Mutations in a minibinder against an actinomycete oxygenase domain

The target is an Actinomycetes protein annotated as containing an ER-bound oxygenase mpaB/mpaB'/rubber oxygenase catalytic domain.

Target sequence: MSEPGYFAEHSMIRRVMRKRAVGITYGLRALVIGAVHPLLYVGTAESTHHRSTPYTRLAITGKLFEAVFLGSKDEADRALSYTGKRHVLVSGALPEDAGTHPAGTHYSALDPDLMFWTMAFTFDSAEVMHDLLVRRLTDGEREALYHDYVRWGELFGMPRSAAPDSYAGFRARYDGYLASNQPHLTPEARMVGSYLMGQRVPYPLPVPAQQVTGGYYLLVQGSLPEPVRRLYGLDWGWAQERRFRLLAAGVRAAHLAPPVGPRLLANTLRGPSAPLYQVASRREQDLQRSGKPSMPGVDPRSWAERNSA

The starting binder has 65 residues and three helices: DDDDIEFILKILAALFGDEDDPDSPFGRLYIKLSDNFDKAFDDILDNDDDDDDIDEIIYDYLKSF

Modelled complex:
């Protein structure tokens, strides 16, 4: 029997992250909202060989994160080791101005502040999606979930001093950041997000699938803070807000409609993100091998590759 | 067509499949999706740092199912 993982069976992080509705939505939201931090975007884009295959990236990253949330100690340690080896290789300087950050600003995947923001956007996304799709957390549950996520960040190398001592301190720092002049989307980040949120669909899905993916995109877009939607230029008004609210309420109420409802809110043993994202990854990989890039117009080369020529 | 139907069924299984009900079609398909990716993930974690191999590892498992 493998040793128990880093989070107790009934910890808030396990209770939240094993919910199917949370696990299939939080990762995409975190990727989209995290892109408003230009150093985080560039650092993560340079740390992955999947910059041009975002659904393959979501599948792998989702499984890595879920191994730490939900896995045995051995499973978590393997994921942490794999991630750590790749982060050591990532540092550089911004190639051009990005909002309040001048060209030449240094970034590193080992920077405590960037580790904090990785955890912060992930935690915020899990909290928001749980509130929207499952039920609202109590104040005590929010505090517990925050401290579990701080521990999760520490397992990935974030020093404790990088994160506020309390949920209230976290919320003030996070909301203060989003309200400041620092959020900014590079042109690449904006274009990547437009694909991830379904604003650009280069290869139309089968018509029945469009309803499912349309609902998924609506949930992610509606979950974003208004300033973030403005940065992306999302067409978001009264009609989108109403459809979003009705859909989220429908998901929350679905547990009252067997057999569908319990399954949407089901707990998963191994985490729910990889079963979904691998389906998207398969289609993505098929398209790539037929010469159809996932994100036409996004340069597939990393910053380092572009400057070594 | 058949590829479109397969894609839709896999999406529905990922969203609604009950891993505690392996006799149902969506439960069975959800379990297969989970098992398939766990195998791919194990091979990825055992790979010594060649990211090109990672893409081929993933695709070999994804195309086989």
């Amino acid at each position: 029997m493998s040793e128990p993982g880093y989070f107790a069976e009934h910890s808030m992080i396990r209770r939240v992250m094993r919910k199917r509705a949370v696990g299939i939505t939080y990762g995409l939201r975190a990727l989209v909202i995290g892109a408003v931090h230009p150093l985080l975007y560039v650092g993560t884009a340079e740390s992955t060989h999947h910059r041009s295959t975002p659904y393959t990236r979501l599948a792998i990253t989702g499984k890595l994160f879920e191994a730490v949330f939900l896995g045995s100690k051995d499973e978590a340690d393997r994921a942490l080791s794999y991630t750590g080896k790749r982060h050591v290789l990532v540092s550089g300087a911004l190639p051009e101005d990005a909002g309040t950050h001048p060209a030449g600003t240094h970034y590193s995947a080992l920077d405590p502040d960037l580790m904090f923001w990785t955890m912060a956007f992930t935690f915020d996304s899990a909290e928001v999606m749980h509130d929207l799709l499952v039920r609202r957390l109590t104040d005590g549950e929010r505090e517990a979930l925050y401290h579990d996520y701080v521990r999760w960040g520490e397992l990935f190398g974030m020093p404790r001093s990088a994160a506020p001592d309390s949920y209230a301190g976290f919320r003030a720092r996070y909301d203060g950041y989003l309200a400041s002049n620092q959020p900014h989307l590079t042109p690449e980040a904006r274009m990547v997000g437009s694909y991830l949120m379904g604003q650009r669909v280069p290869y139309p899905l089968p018509v029945p699938a469009q309803q499912v993916t349309g609902g998924y995109y609506l949930l992610v877009q509606g979950s974003l803070p208004e300033p973030v939607r403005r940065l992306y230029g999302l067409d978001w008004g009264w009609a989108q807000e109403r459809r979003f609210r009705l859909l989220a309420a429908g998901v929350r109420a679905a547990h009252l409609a067997p057999p569908v409802g319990p399954r949407l809110l089901a707990n998963t043993l191994r985490g729910p993100s990889a079963p979904l994202y691998q389906v998207a990854s398969r289609r993505e990989q098929d398209l790539q091998r037929s010469g159809k890039p996932s994100m036409p117009g996004v340069d597939p080369r990393s910053w380092a590759e572009r400057n070594s020529a | 067509d058949d590829d479109d139907i397969e894609f839709i069924l896999k999406i529905l299984a990922a969203l609604f499949g009950d891993e505690d009900d392996p006799d149902s079609p969506f439960g069975r398909l959800y379990i297969k999706l989970s098992d398939n990716f766990d195998k791919a993930f194990d091979d990825i974690l055992d790979n010594d740092d060649d990211d090109d191999d990672i893409d081929e590892i993933i695709y070999d498992y994804l195309k086989s199912f």

The site is mostly helical, with nonpolar side chains such as I60, L64, P275 and V279 set among basic ones, including R20, K63, R78 and R282. The binder's first helix lies near target P208 and V279, its second runs from P275 to Y82, and its third follows Q278 to R289. All structures and binding effects described here come from computation, and none has been measured. Each variant is built on the running best, initially the starting design, and compared with it.

1. D38Y, D55W and K63E are made together. Binder D38 forms salt bridges with target K63 and R270, D55 hydrogen-bonds to target H50, and the binder's own K63 grazes R282. The variant ranks far lower. Y38 lies against target K63, E75 and R270, and W55 against T53, T56 and Q285, while E63 stays peripheral. Trading charged and polar bonds for aromatic bulk may suit this basic surface poorly, though no mutation can be singled out.

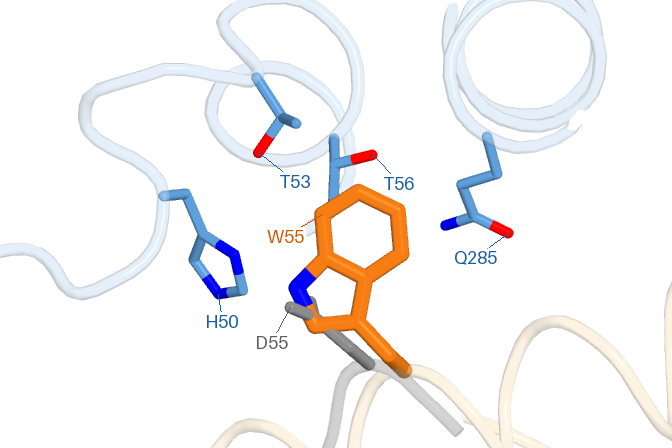
D55W beside target H50, T53, T56 and Q285, with the old side chain gray, the new one orange and target residues blue. Only one of the repeated predictions is pictured each time, with dashes for its possible hydrogen bonds; the discussion ignores those that don't recur across predictions.

2. This variant combines P25I, D35F and K63Y. In the second helix, binder P25 has no lasting target contact and D35 pairs with target R270; binder K63 only brushes R282. Predicted binding is greatly reduced. Neither I25 nor F35 engages the target, and Y63 remains marginal. The uncompensated loss of the salt bridge may contribute, as may binder F7 and I8 losing target A209 and P208.

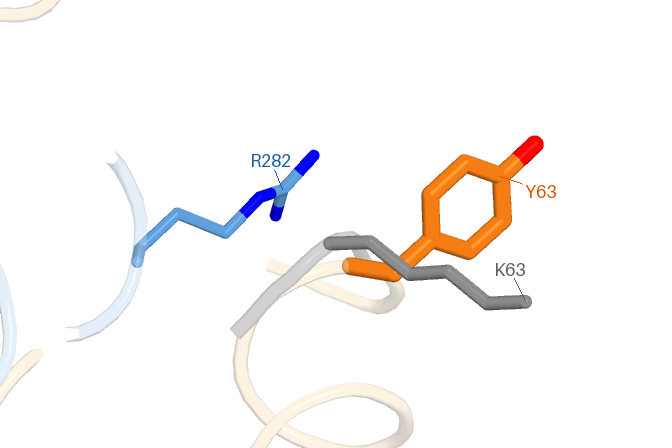
K63Y with target R282.

3. F41M, D51R and L62K alter the second and third helices. Binder F41 rests on target K63 and L64, D51 bonds to H49 and R86, and L62 fits against Q278, S281 and R282. The calculation disfavors the variant. M41 adds target I60, but R51 scarcely reaches R86 and K62 retains only R282. Both new positive charges face arginines, so repulsion is a plausible cause.

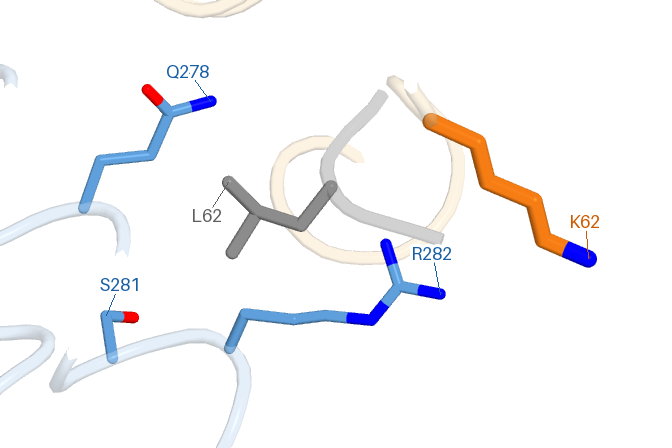
L62K with target Q278, S281 and R282.

4. L62M acts alone on the third-helix leucine that meets target Q278, S281 and R282. The variant is predicted to bind more weakly. Methionine keeps Q278 and the backbone hydrogen bond with R282 but gives up S281, and binder F7 and I8 lose target A209 and P208. Since both side chains are nonpolar, leucine's branched shape probably matters.

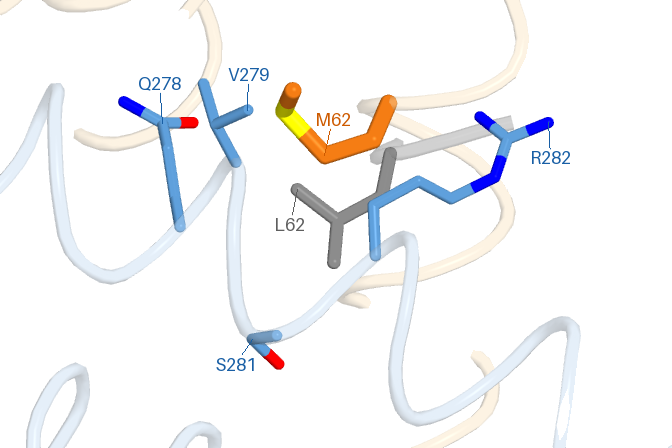
L62M with target Q278, V279, S281 and R282.

5. L45H, D55E and K63L come together. Binder L45 lies against target R78 and Y82, D55 hydrogen-bonds to H50, and binder K63 sits at the fringe near R282. Predicted binding falls sharply. H45 loses Y82, E55 touches H50 without the hydrogen bond, and L63 makes only glancing contacts. Binder D42 also loses its backbone hydrogen bond with target R78, and D46 its salt bridge. A polar ring at 45 may unsettle this patch, although its effect is not isolated.

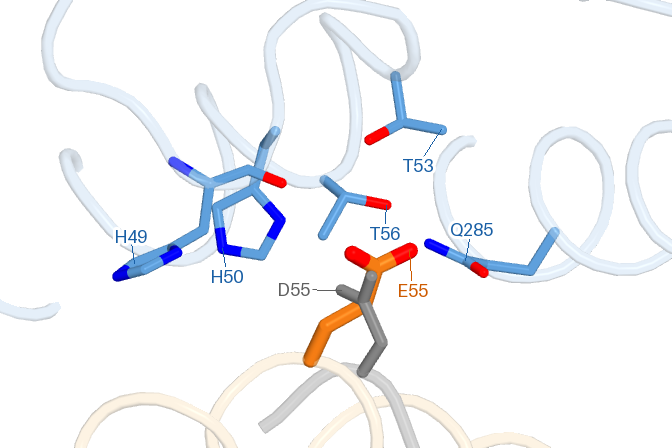
D55E with target H49, H50, T53, T56 and Q285.

6. F65V shrinks the binder's last residue, which makes only faint contact with target R282. The variant ranks higher and becomes the running best. Valine is equally peripheral, now brushing target Q278, so the contacts do not explain the gain.

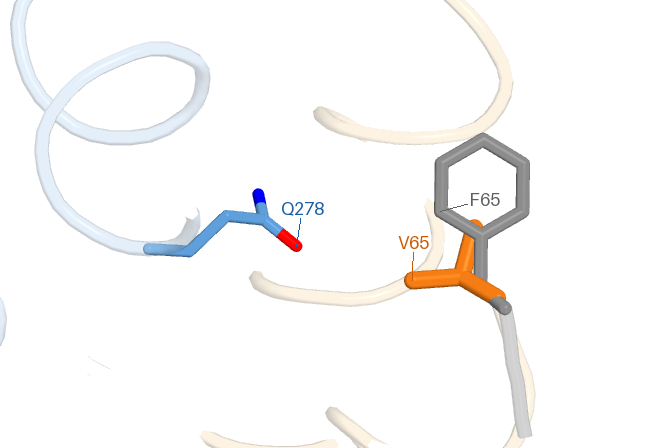
F65V with target Q278.

7. L62M is applied to the design carrying V65, where the leucine still meets target Q278, S281 and R282. The mutation is predicted to diminish binding. Methionine holds only R282. Binder L33 gains target V279, but I58 loses T56 and Y59 loses its hydrogen bond to D286. Methionine drops S281 in both backgrounds, supporting the inference that leucine fits this spot more closely.

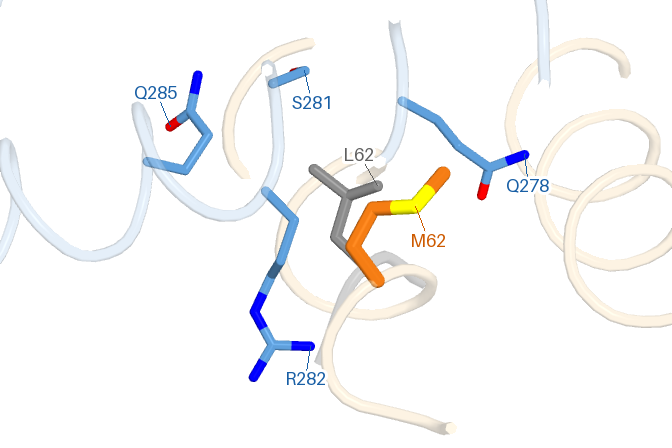
L62M with target Q278, S281, R282 and Q285.

8. A14W enlarges a first-helix alanine that sits against target P275 and L276 and makes a backbone hydrogen bond with R20. The variant ranks lower. Tryptophan preserves these contacts and adds target I24 and Y216. Other contacts appear elsewhere, but binder F7 loses target R283 and L33 loses its backbone bond with Q278. The large ring may shift how the binder is seated, offsetting the surface it adds.

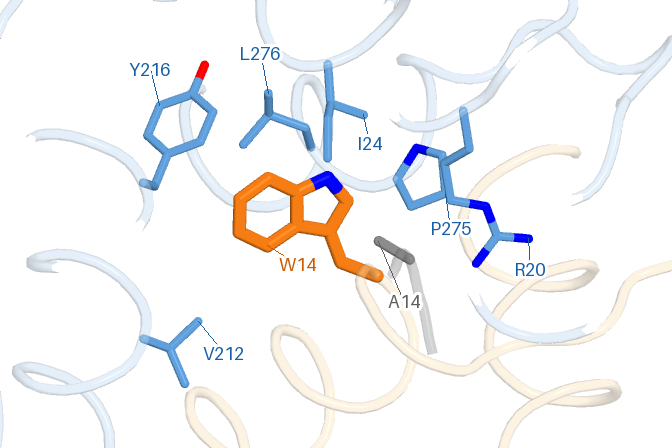
A14W with target R20, I24, V212, Y216, P275 and L276.

9. E19P changes a binder loop residue that touches target T268 and hydrogen-bonds to the backbone of L269. Predicted binding is essentially unchanged, and the mutation is not kept. Proline rests against L269 without the hydrogen bond. That bond may be worth little, or proline's contact and rigidity may make up for it.

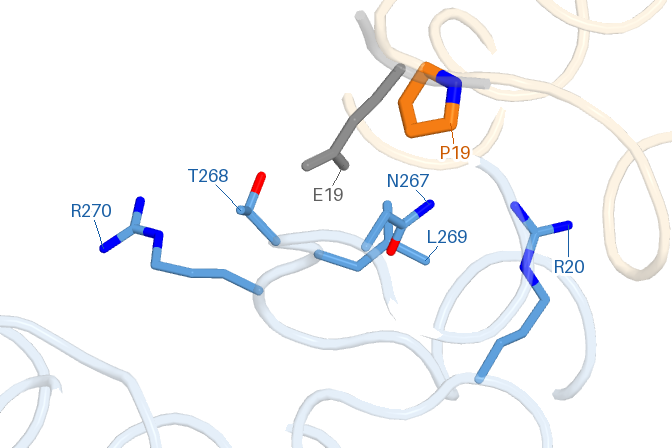
E19P with target R20, N267, T268, L269 and R270.

10. F7H replaces a first-helix phenylalanine in contact with target L205, P206, A209, V279 and R283. The variant ranks about level with the running best and is not adopted. Histidine retains L205, V279 and R283, while binder I8 picks up target P206 and Y30 picks up R20. A smaller, more polar ring appears sufficient here, perhaps helped by these adjustments.

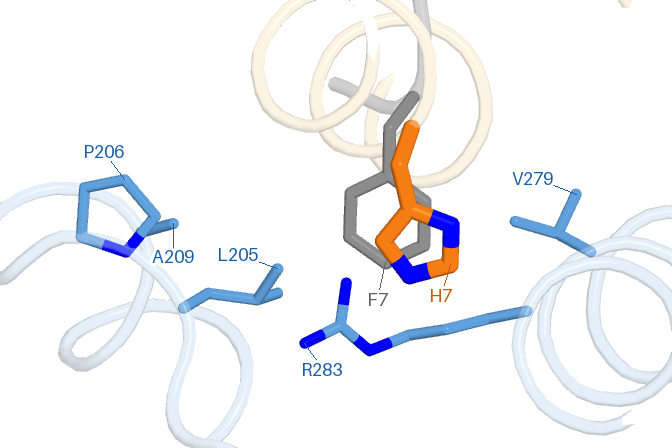
F7H with target L205, P206, A209, V279 and R283.

11. F16N, E19R and F41L are combined. Binder F16 skims target R20 and R263, E19 engages T268 and L269, and F41 lies on K63 and L64. The calculation strongly disfavors the variant. N16 and L41 make only slight contact, R19 has no persistent partner, and the salt bridge from binder D35 to target R270 disappears. Arginine may be unwelcome near the target's own arginines, and a looser second helix could add to the cost.

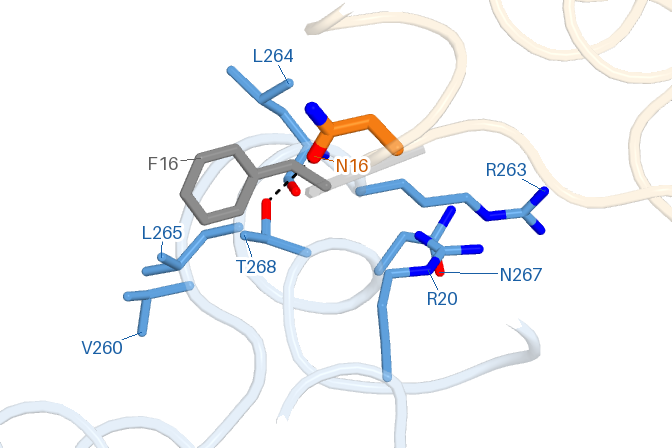
F16N with target R20, V260, R263, L264, L265, N267 and T268.

12. E19P is joined by F41V and L45M. Binder E19 contacts target T268 and L269, F41 contacts K63 and L64, and L45 contacts R78 and Y82. The variant is predicted to bind more tightly, and it becomes the running best. P19 touches T268, V41 meets I60 and K63, and M45 reaches L64 while retaining R78 and Y82. Binder L33 and S34 also gain target V279 and P275, respectively. Because E19P alone was neutral, the gain may come from the short valine and flexible methionine sharing this nonpolar patch, but neither is tested separately.

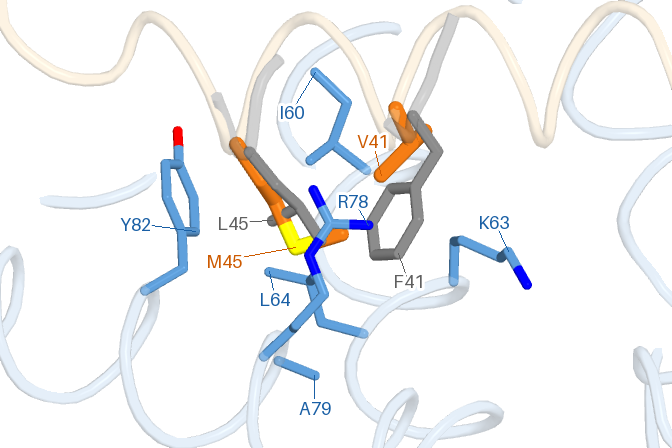
L45M and F41V with target I60, K63, L64, R78, A79 and Y82.

13. L15I alters a first-helix residue whose link to the target is a backbone hydrogen bond with R20. The calculation shows no clear preference, so leucine stays. Isoleucine makes the same bond, as is reasonable for a main-chain interaction.

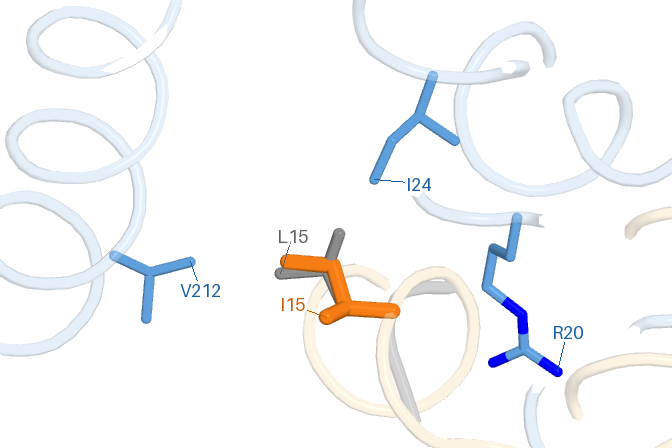
L15I with target R20, I24 and V212.

14. F7H is made in the design carrying P19, V41, M45 and V65, where F7 touches target L205, A209, V279 and R283. Predicted binding is reduced. Histidine keeps only L205 and R283, and binder I8 loses target P208. Compared with variant 10, the first helix seems less able to compensate for the smaller ring, suggesting that tolerance depends on the background.

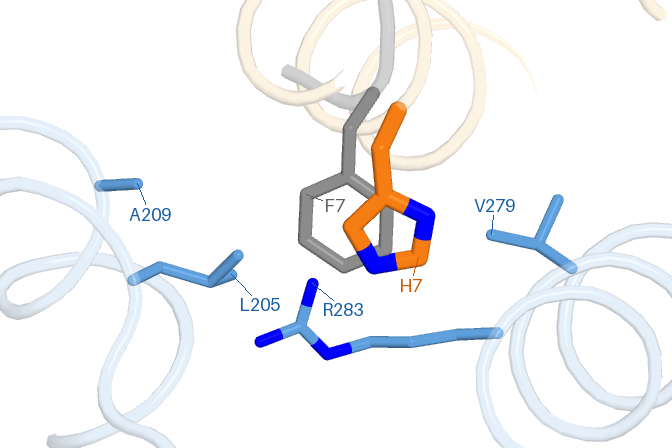
F7H with target L205, A209, V279 and R283.

15. F7H is combined with L15I and D60Y. Binder F7 occupies the patch around target L205 and V279, L15 bonds to R20 through the backbone, and D60 has no regular target partner. The variant ranks lower. H7 keeps V279 but loses A209, I15 retains its bond, and Y60 stays clear of the target. Despite a new salt bridge from binder D4 to target R283, I8 again loses P208, and N36 loses its hydrogen bond to Q278. F7H is the likeliest cause, since it lowers the ranking alone in this background.

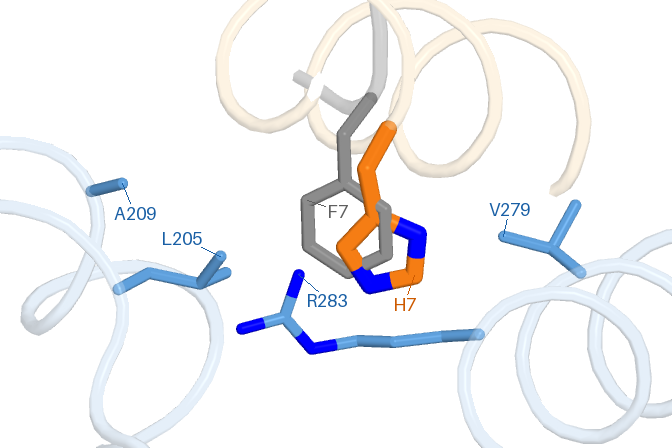
F7H with target L205, A209, V279 and R283.

16. I58H changes a third-helix isoleucine lying against target T56 and I60. The mutation is predicted to diminish binding. Histidine keeps only I60; elsewhere, binder F37 loses target K63, and binder D51 loses its salt bridge with R86. A flat, polar ring probably fits these branched target side chains less well than isoleucine does.

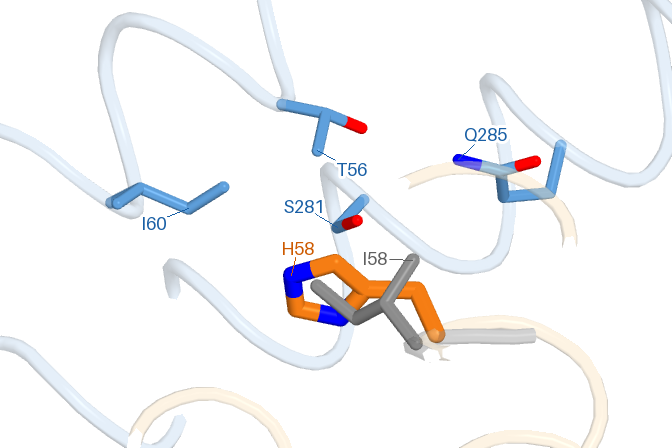
I58H with target T56, I60, S281 and Q285.

17. E6K, I8Y and D38S are introduced together. Binder E6 has no consistent target contact, I8 touches P208, and D38 forms a salt bridge with target K63. Predicted binding is about the same, and the variant is not retained. K6 stays off the interface, Y8 adds target A209, and S38 loses the salt bridge. Either each change is mild or their effects cancel.

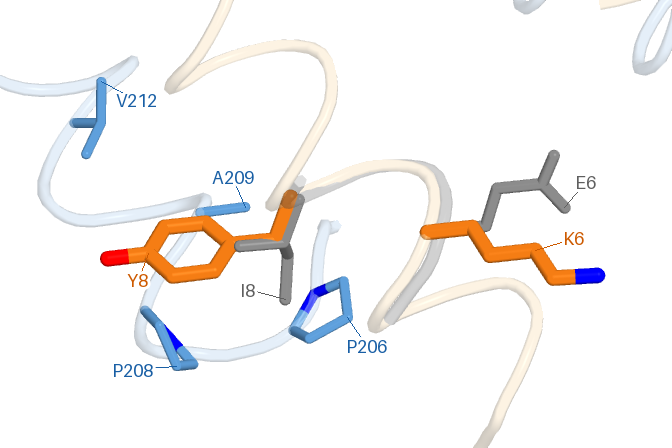
I8Y and E6K with target P206, P208, A209 and V212.

The overall best is variant 12, which carries E19P, F41V, L45M and F65V. It ranks higher than the starting design, and its interface is predicted with confidence.

Final sequence: DDDDIEFILKILAALFGDPDDPDSPFGRLYIKLSDNFDKAVDDIMDNDDDDDDIDEIIYDYLKSV

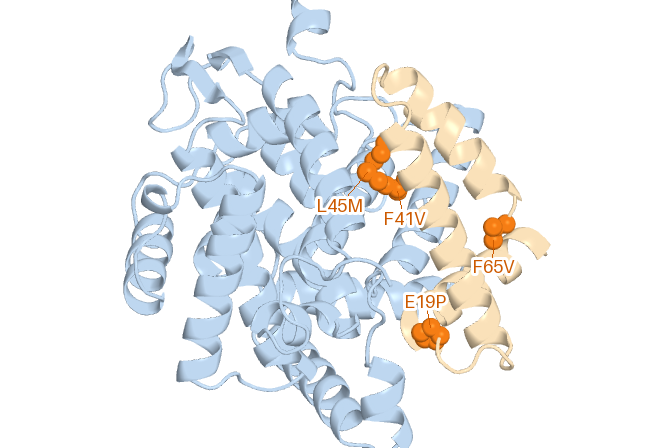
The final complex, with the target pale blue, the binder pale orange and side chains that differ from the start as orange spheres.

The predictions favor closely fitted nonpolar side chains bordered by acidic ones. On the binder, they favor leucine at 62 against target Q278, S281 and R282, isoleucine at 58 against T56 and I60, and a small alanine at 14 against P275 and L276. Phenylalanine is the more dependable choice at 7, beside target L205 and V279. Valine at 41 and methionine at 45 are favored in combination, alongside proline at 19, and span target I60, L64 and Y82. Valine is preferred to phenylalanine at 65, for no evident reason.

Binder Y30, L33, F37, I44 and Y59 also carry the modelled interface, and D18, D42 and D46 pair with target R263 or R78, but none of these is mutated, so their requirements remain untested. Position 15 accepts isoleucine, and the salt bridge at 38 can be lost in at least one combination without a clear predicted cost. The calculations argue against tryptophan at 14, histidine at 58, methionine at 62 and, in the final background, histidine at 7. Less directly, they discourage placing positive charges opposite the target's arginines or removing several polar bonds at once.